User: The target is an antibiotic biosynthesis monooxygenase from Emticicia, and the binder is an antibody Fv.

Target: MKIFLLLTGLLCFQQLAFSQNKVLEIVTIEIKEGTNKDFEDAITKAKAVISKAKGFISYEAKHCIEQENKYVFLIYWESVEAHMKGFRESDLYKEYRSFLAPFFKTPPVVQHFN

Starting design: VH: QVQLLESGAELARPGASVKLSCKASGYTFTRYAMQWVRQRPGQGLEWIGAIFLNIGRTRYSQKFKGKATLTADTSSSTASMQLSSLASEDSAVYYCAREGMGLDYWGQGTSVTVSS VL: DIQMTQSPSSLSASLGGKVTITCKANQDIYDELAWYQHKPGKGPRLLIYYASKLESGISSRFSGSGSGRDYSFSISNLEPEDAATYYCLQYAVLPYTFGGGTKLEIK

Co-folded model of the target and the binder:
């Protein structure tokens, strides 16, 4: 009985902690054929720019193993507002975008997760 | 204070080439792409291409591949477009525009007239 | 390439009135859409970016809305200087593409 109550309380605390925190932005990108190396070099430069944004937490880029021209970015923000309003409306975003946009084959798909 | 000053009007014969220039000021030239757009008489706006100075790449609309060549001189903050093998269809006003959120600052336009 | 269908191609409106212009993309462009005013002899002027954000120095009589593929642009309290051709631009992916334009005349 007491062990159940302690485990139940711990699970509730963990769920509350998850619900209060940072937001994951997932960007799915398809690039023009034959541009992978140049795109990956551009990601390095773009990462340095976005890392200056207020409310930015972390950034990873992953290359799809099965699809040569497909990438995902995994970007943590303090909030959706930090990304969508703070960053996306800033001069930092203009610079960030200018490194990456030349490579897009289709419009990137942007989604947020909590 | 961002300004894009385009070169003066051009009159050319068919088969000739012209080089249009766009001098940028009021911002860090290499941080923003320079775009080129044209408008033929009575027509809408057409995107020609872009030069991305920060990564050293150019991109062209399929229609303008082989017609337009984009270059830039970072020491003078000047973007240029050469139009080759001019025909009457190339008569238009040509704009340079900086890429921020969309094309946020534009030059005044350069008129190119191709006549025999 | 992304196609932008802008309508109407022309319209006339009275001073003090309101007009609405639409652009439809053939695929999602995720609000990477801008609206321009273009008058003869001048370079186009950016009015709205990111579908709904008013450019600095532009009157709040201009507004934009929409998402996904469907976008709208409005001018309220029409003034004589609003007579111009208006264009949407998608800047989500190269090649960037303009709508066909809307010529606005003020009666």
């Amino acid at each position: 009985m007491k062990i159940f109550l302690l485990l139940t309380g711990l699970l509730c605390f963990q769920q509350l902690a998850f619900s209060q925190n940072k937001v994951l932005e997932i960007v799915t990108i398809e690039i023009k054929e034959g541009t992978n190396k140049d795109f990956e070099d551009a990601i390095t430069k773009a990462k340095a720019v976005i890392s200056k944004a207020k409310g930015f937490i972390s950034y990873e880029a992953k290359h799809c193993i099965e699809q040569e021209n497909k990438y995902v970015f995994l970007i943590y923000w303090e909030s959706v507002e930090a990304h969508m309003k703070g960053f996306r409306e800033s001069d930092l975003y203009k610079e960030y975008r200018s490194f990456l946009a030349p490579f897009f084959k289709t419009p990137p798909v942007v989604q947020h997760f909590n | 204070q961002v300004q894009l000053l385009e070169s003066g009007a051009e009159l050319a014969r068919p088969g000739a080439s012209v080089k249009l220039s766009c001098k940028a000021s009021g911002y860090t030239f290499t941080r923003y792409a320079m775009q080129w757009v044209r408008q033929r008489p009575g027509q809408g706006l057409e995107w020609i291409g872009a030069i991305f100075l920060n990564i050293g790449r150019t991109r062209y609309s399929q229609k303008f591949k082989g017609k337009a060549t984009l270059t830039a001189d970072t020491s003078s903050s000047t973007a240029s477009m050469q139009l080759s093998s001019l025909a009457s269809e190339d008569s238009a006003v040509y704009y340079c525009a900086r890429e921020g959120m969309g094309l946020d600052y534009w030059g005044q336009g350069t008129s190119v007239t191709v006549s025999s | 390439d992304i196609q932008m269908t802008q309508s109407p191609s022309s319209l006339s409106a009275s001073l003090g009135g309101k007009v609405t212009i639409t652009c439809k993309a053939n695929q999602d462009i995720y609000d990477e859409l801008a609206w321009y005013q273009h008058k003869p002899g001048k370079g186009p002027r950016l009015l709205i970016y990111y579908a709904s954000k008013l450019e600095s120095g532009i009157s709040s009589r201009f507004s934009g809305s929409g998402s996904g593929r469907d976008y709208s642009f409005s001018i309220s309290n029409l003034e004589p200087e609003d007579a111009a051709t208006y264009y949407c631009l998608q800047y989500a992916v190269l090649p960037y593409t303009f709508g066909g334009g809307t010529k606005l005349e003020i009666k």

How does this design sit on the target?

Reply: It covers a mostly helical surface and the loop that follows. I mark heavy-chain residues HC and light-chain residues LC, numbering each chain sequentially. Salt bridges join HC R31 to target E95, HC D104 to target K94, HC E99 to target R97, and LC E32 to target R88 and R97. CDR-H2 lies over target F99, P102 and F103, while LC residues gather around target P107. These structures and all shifts in binding are computed, and none has been checked by experiment.

User: What does HC D104S do?

Reply: Predicted affinity decreases sharply. The CDR-H3 aspartate pairs with target K94, and with serine the antibody cannot be placed reliably. Losing the acid may leave the repulsion between that lysine and nearby HC R98 unbalanced. The start remains the working design.

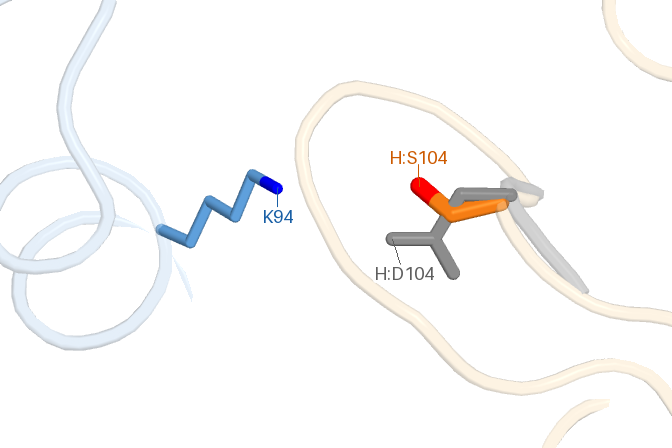
HC D104S laid onto the earlier pose near target K94, with the old side chain gray, the new one orange and the target blue. Only one of the repeated predictions is pictured each time, with dashes for its possible hydrogen bonds; the text goes by what most predictions agree on, which may be fewer bonds.

User: And HC I55L/LC L94P?

Reply: Predicted affinity is essentially unchanged, so neither change is kept. In CDR-H2, leucine still meets target F99 and F103 but leaves P102. In CDR-L3, proline only grazes the target, as leucine does. HC R59 comes against the like-charged target K32, and HC D104 loses its salt bridge. The two changes' effects cannot be separated.

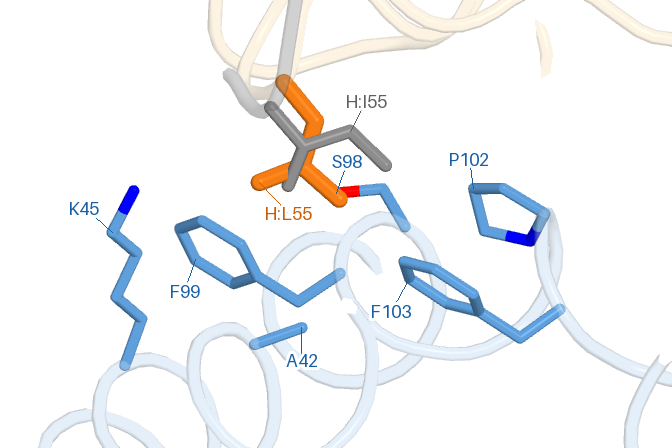
HC I55L near target F99, P102 and F103.

User: What about HC R57I?

Reply: Predicted affinity increases, and this becomes the working design. The CDR-H2 arginine bridges to target D38 and rests on target F103. Isoleucine keeps only the F103 contact, suggesting that a nonpolar partner for that ring is worth more than the charge pair.

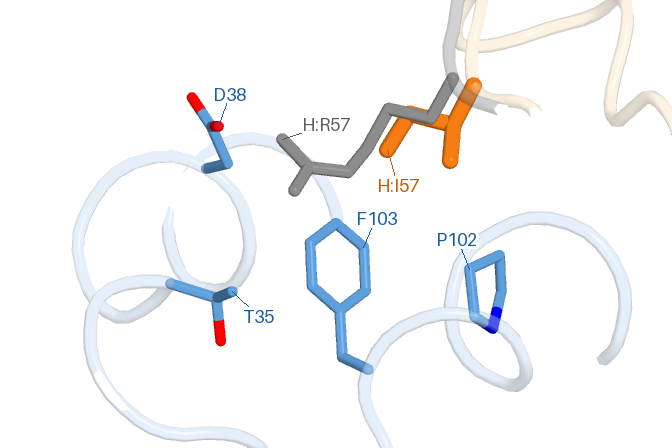
HC R57I near target D38 and F103.

User: What if that position takes HC I57T?

Reply: There is a large decrease in predicted affinity, so isoleucine stays. Threonine touches target P102 instead of F103, while LC Y30 picks up target P108. Though branched like isoleucine, threonine is probably too small and polar to cover the phenylalanine.

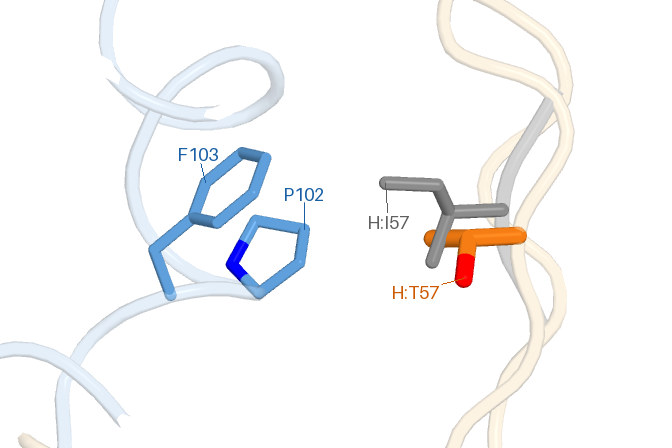
HC I57T beside target P102 and F103.

User: How does HC N54Q fare?

Reply: Predicted affinity decreases steeply, and the variant is dropped. The CDR-H2 asparagine hydrogen-bonds to target S98 and lies against F99. Glutamine, one carbon longer, finds no lasting contact. The antibody also shifts, and LC V93 leaves target K105, so the effect may extend beyond one bond.

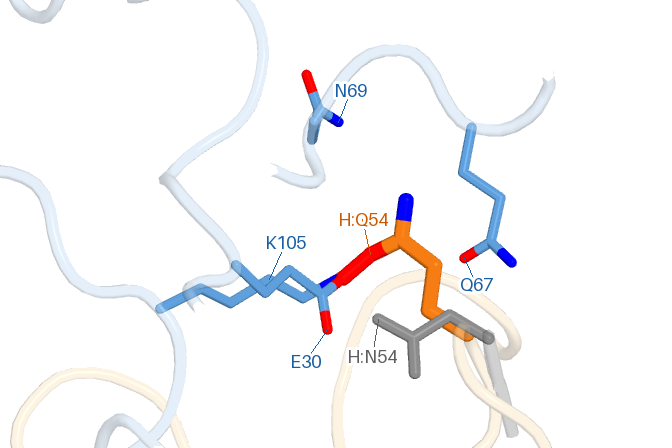
HC N54Q with the old binder laid onto the new pose, showing target E30, Q67, N69 and K105.

User: And HC F52Y?

Reply: This change increases predicted affinity and joins HC R57I in the working design. Either CDR-H2 ring sits against target S98 and P102, and LC L94 now also settles on that proline. The added hydroxyl shows no hydrogen bond, so a better local fit is only a possible explanation.

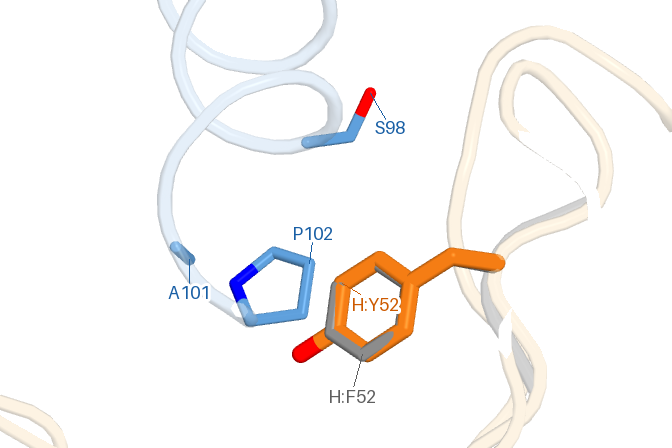
HC F52Y beside target S98, A101 and P102.

User: What happens with HC G100F?

Reply: Predicted affinity decreases greatly, so glycine stays. This CDR-H3 glycine only brushes target K94 and R97, whereas phenylalanine presses on K94 and E95. The LC gains polar contacts, but HC R31 loses contacts with target E95 and S98, and HC Y32 leaves target K94. The ring seems to crowd out CDR-H1.

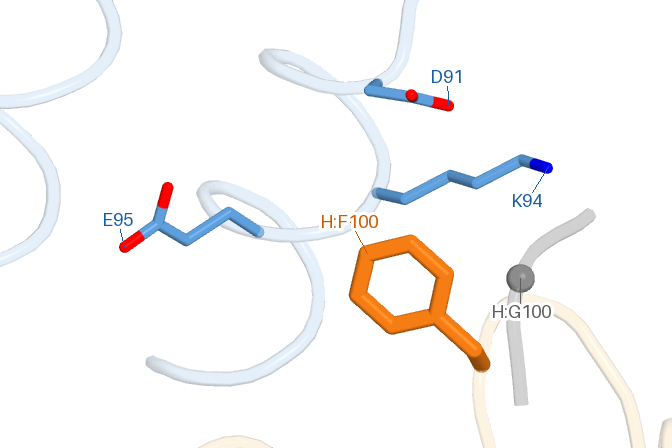
HC G100F near target D91, K94 and E95.

User: What about HC Y52K?

Reply: It brings a steep decrease in predicted affinity and is discarded. No reliable pose emerges to compare with tyrosine's contacts at target S98 and P102. A flexible, charged chain is probably a poor substitute for a flat ring against proline.

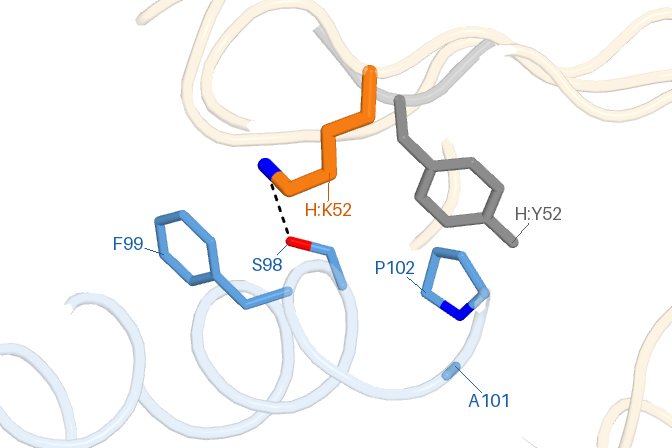
HC Y52K with target S98, F99, A101 and P102.

User: And HC M101W?

Reply: Predicted affinity decreases, and the working design stands. The CDR-H3 methionine lies against target E89, Y93 and K94. Tryptophan keeps those, adds target S90 and hydrogen-bonds to the backbone of target R88. These richer contacts do not explain the decrease.

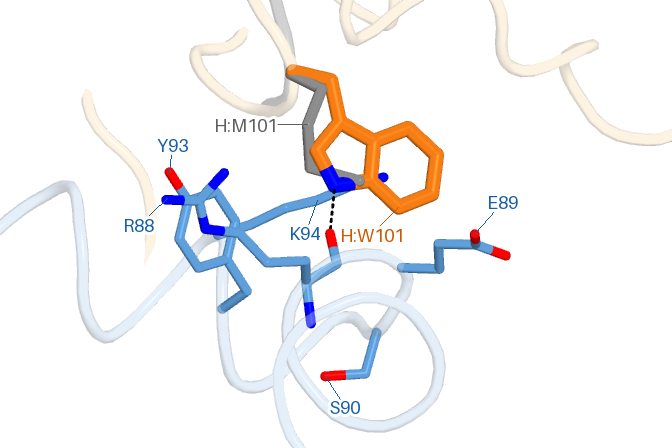
HC M101W among target R88, E89, S90, Y93 and K94.

User: What does HC G100N do?

Reply: Predicted affinity decreases sharply, and the change is left out. Asparagine hardly reaches target K94, yet HC R31 and HC Y32 lose the same contacts as with phenylalanine, despite gains elsewhere. Even a modest side chain here appears to disturb CDR-H1.

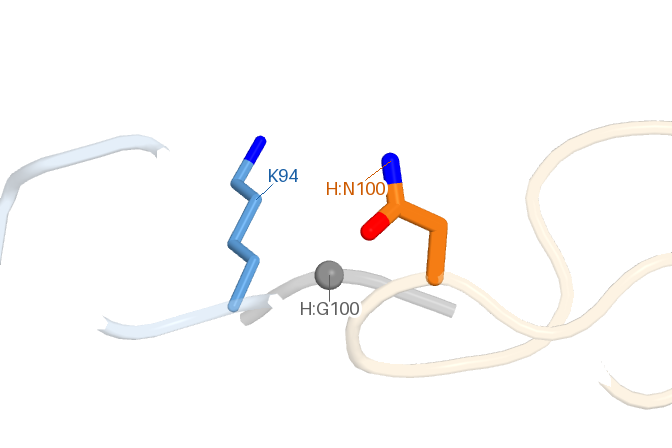
HC G100N beside target K94.

User: How about LC Q27M?

Reply: Predicted affinity holds about level, so glutamine stays. In CDR-L1, methionine turns a glancing touch on target P107 into real packing, but that extra contact seems to count for little.

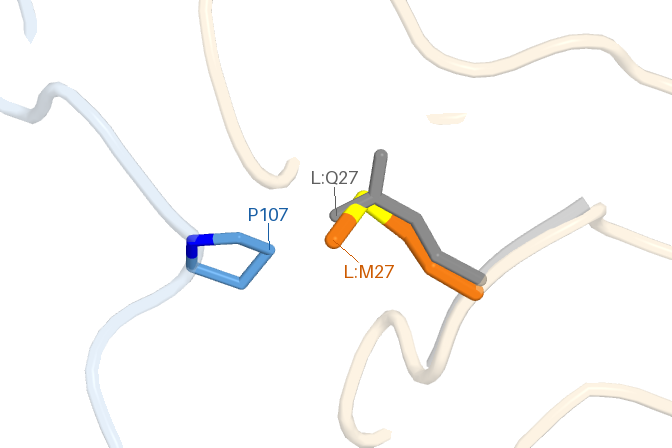
LC Q27M beside target P107.

User: And HC R31N/G100D?

Reply: Together they greatly decrease predicted affinity, and neither is kept. HC D100 forms a salt bridge with target K94. In CDR-H1, however, asparagine gives up arginine's bridge to target E95 and backbone hydrogen bond to target S98. HC Y32, Y52 and R59 also lose packing. Either change could be responsible.

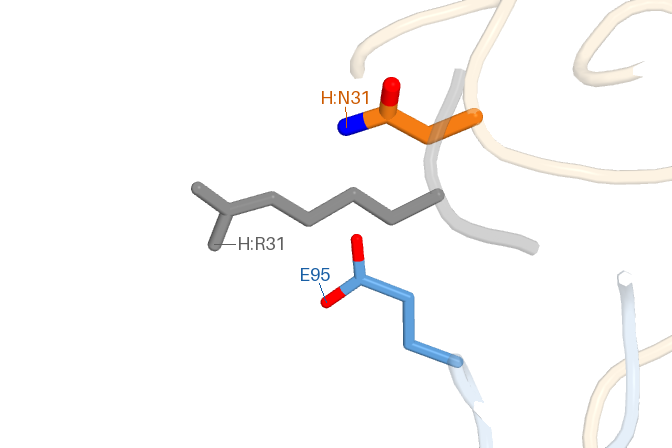
HC R31N near target E95.

User: What does HC N54Q do on the present working design?

Reply: This time predicted affinity barely moves, and asparagine is retained. Glutamine stays against target F99 without the hydrogen bond to S98, and LC L94 slips off target P102. The background differs from the earlier one only by HC F52Y, so that tyrosine may steady the pose, or the earlier shift may reflect uncertainty in the prediction.

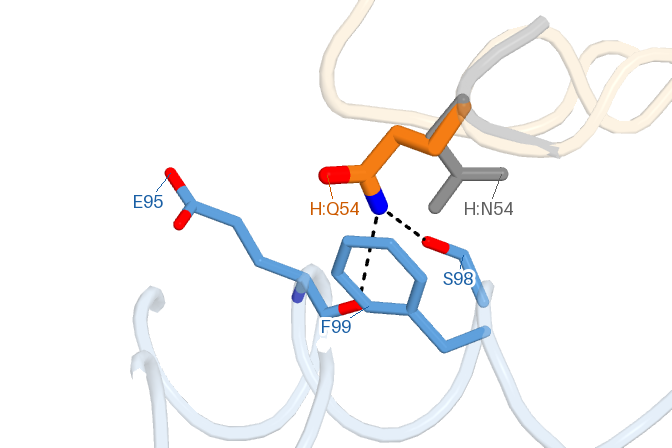
HC N54Q near target E95, S98 and F99.

User: What about HC G100R?

Reply: Predicted affinity decreases by a wide margin, so glycine remains. Arginine reaches target D91 for a salt bridge but puts positive charge against target K94. HC D104 loses its bridge to that lysine, and HC R31 its backbone bond to target S98. The new pair apparently costs more than it brings.

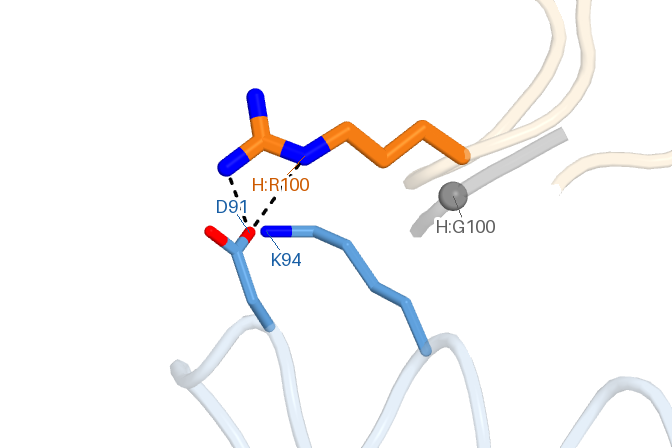
HC G100R near target D91 and K94.

User: And LC Y30V?

Reply: There is no appreciable change in predicted affinity, and the variant is not adopted. The CDR-L1 tyrosine spans target P107 and V109, while valine covers only P107. The reach to target V109 looks dispensable.

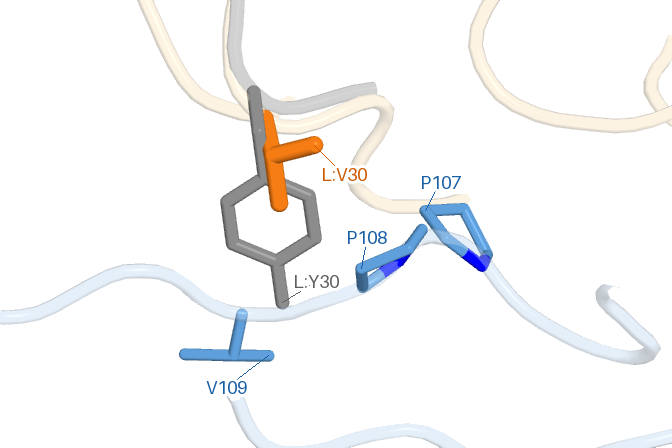
LC Y30V beside target P107, P108 and V109.

User: How does HC Y52E/R59M fare?

Reply: Predicted affinity decreases heavily, and both changes are dropped. They remove the ring on target S98 and P102, along with a CDR-H2 arginine that touches target K32 and P102 and hydrogen-bonds to the proline's backbone. The variant's placement is too uncertain to read new contacts, and neither change can be singled out.

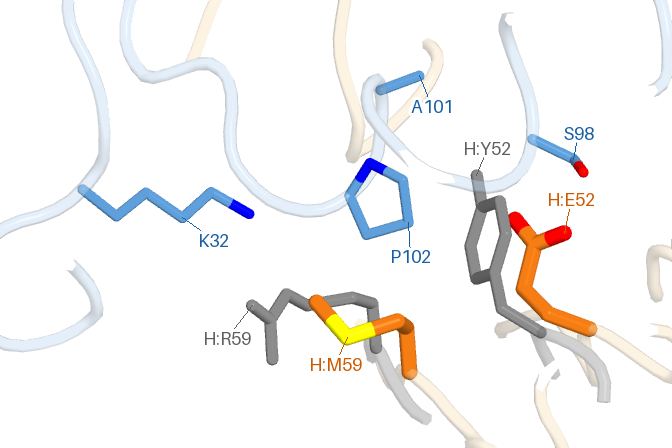
HC Y52E/R59M with target K32, S98, A101 and P102.

User: What about HC R31K/M101E?

Reply: Predicted affinity increases, and both changes enter the working design. HC K31 keeps the packing on target E95 and the backbone bond to target S98, though not the salt bridge. HC E101 stays on target Y93 and trades contacts with target E89 and K94 for a salt bridge to R88. HC N54 also gains packing on target S98, and LC E32 a bridge to target R97. An acid plausibly suits this basic patch, but no variant isolates either change.

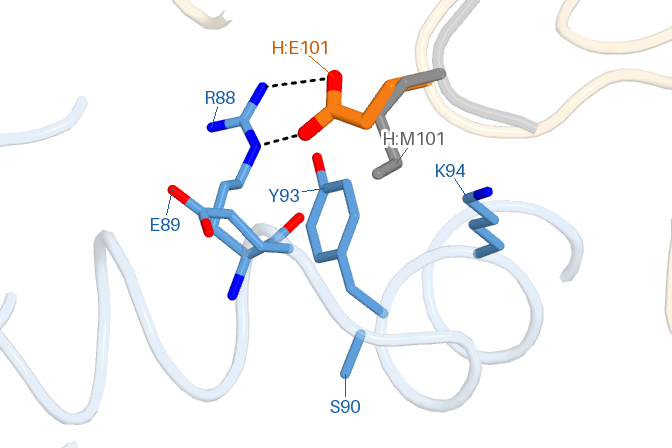
HC M101E among target R88, E89, Y93 and K94.

User: And HC Y52S?

Reply: Predicted affinity decreases, so tyrosine stays. Where the ring covers target S98 and P102, serine just skims the proline. HC K31 gains a bridge to target E95, but HC N54 and R59 lose packing and LC E32 loses its bridge to target R97. The ring may support its neighbors as well as filling space.

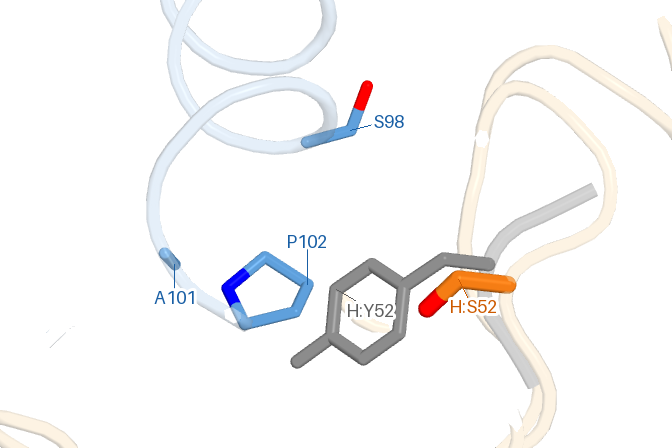
HC Y52S beside target S98, A101 and P102.

User: Which design comes out best overall?

Reply: The one carrying HC R31K/F52Y/R57I/M101E. Its predicted affinity is far above the start's, and its interface is modelled with confidence.

Final design: VH: QVQLLESGAELARPGASVKLSCKASGYTFTKYAMQWVRQRPGQGLEWIGAIYLNIGITRYSQKFKGKATLTADTSSSTASMQLSSLASEDSAVYYCAREGEGLDYWGQGTSVTVSS VL: DIQMTQSPSSLSASLGGKVTITCKANQDIYDELAWYQHKPGKGPRLLIYYASKLESGISSRFSGSGSGRDYSFSISNLEPEDAATYYCLQYAVLPYTFGGGTKLEIK

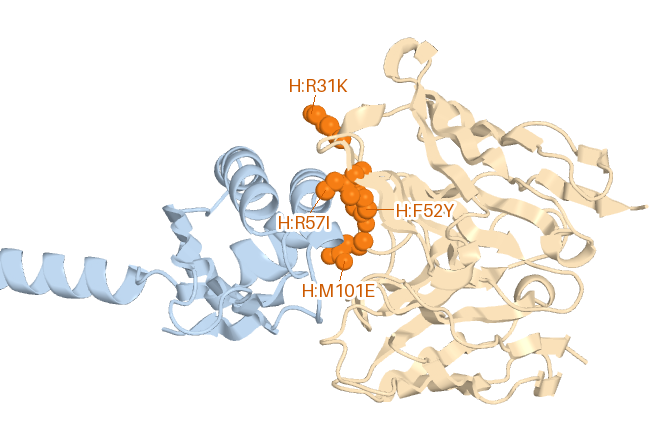
The final complex, with the target pale blue, the binder pale orange and the side chains that differ from the start as orange spheres.

User: What does this target want from a binder?

Reply: Over target S98, F99, P102 and F103, the predictions favor aromatic and nonpolar packing: a ring at HC 52, preferably tyrosine, isoleucine at HC 57 and an aliphatic residue at HC 55. HC N54 and R59 add hydrogen bonds alongside.

Against target R88, K94 and R97, they favor acids: HC D104, HC E99, LC E32 and HC E101, the last assessed only together with HC K31. A long basic side chain at HC 31 maintains contact with target E95. Near target P107, LC 27 and 30 appear more tolerant.

The predictions argue against replacing HC G100, removing the acid at HC 104, putting a small or charged residue at HC 52, or using threonine at HC 57 or tryptophan at HC 101. Extra contacts alone do not ensure higher predicted affinity, especially when they displace those of a neighboring loop.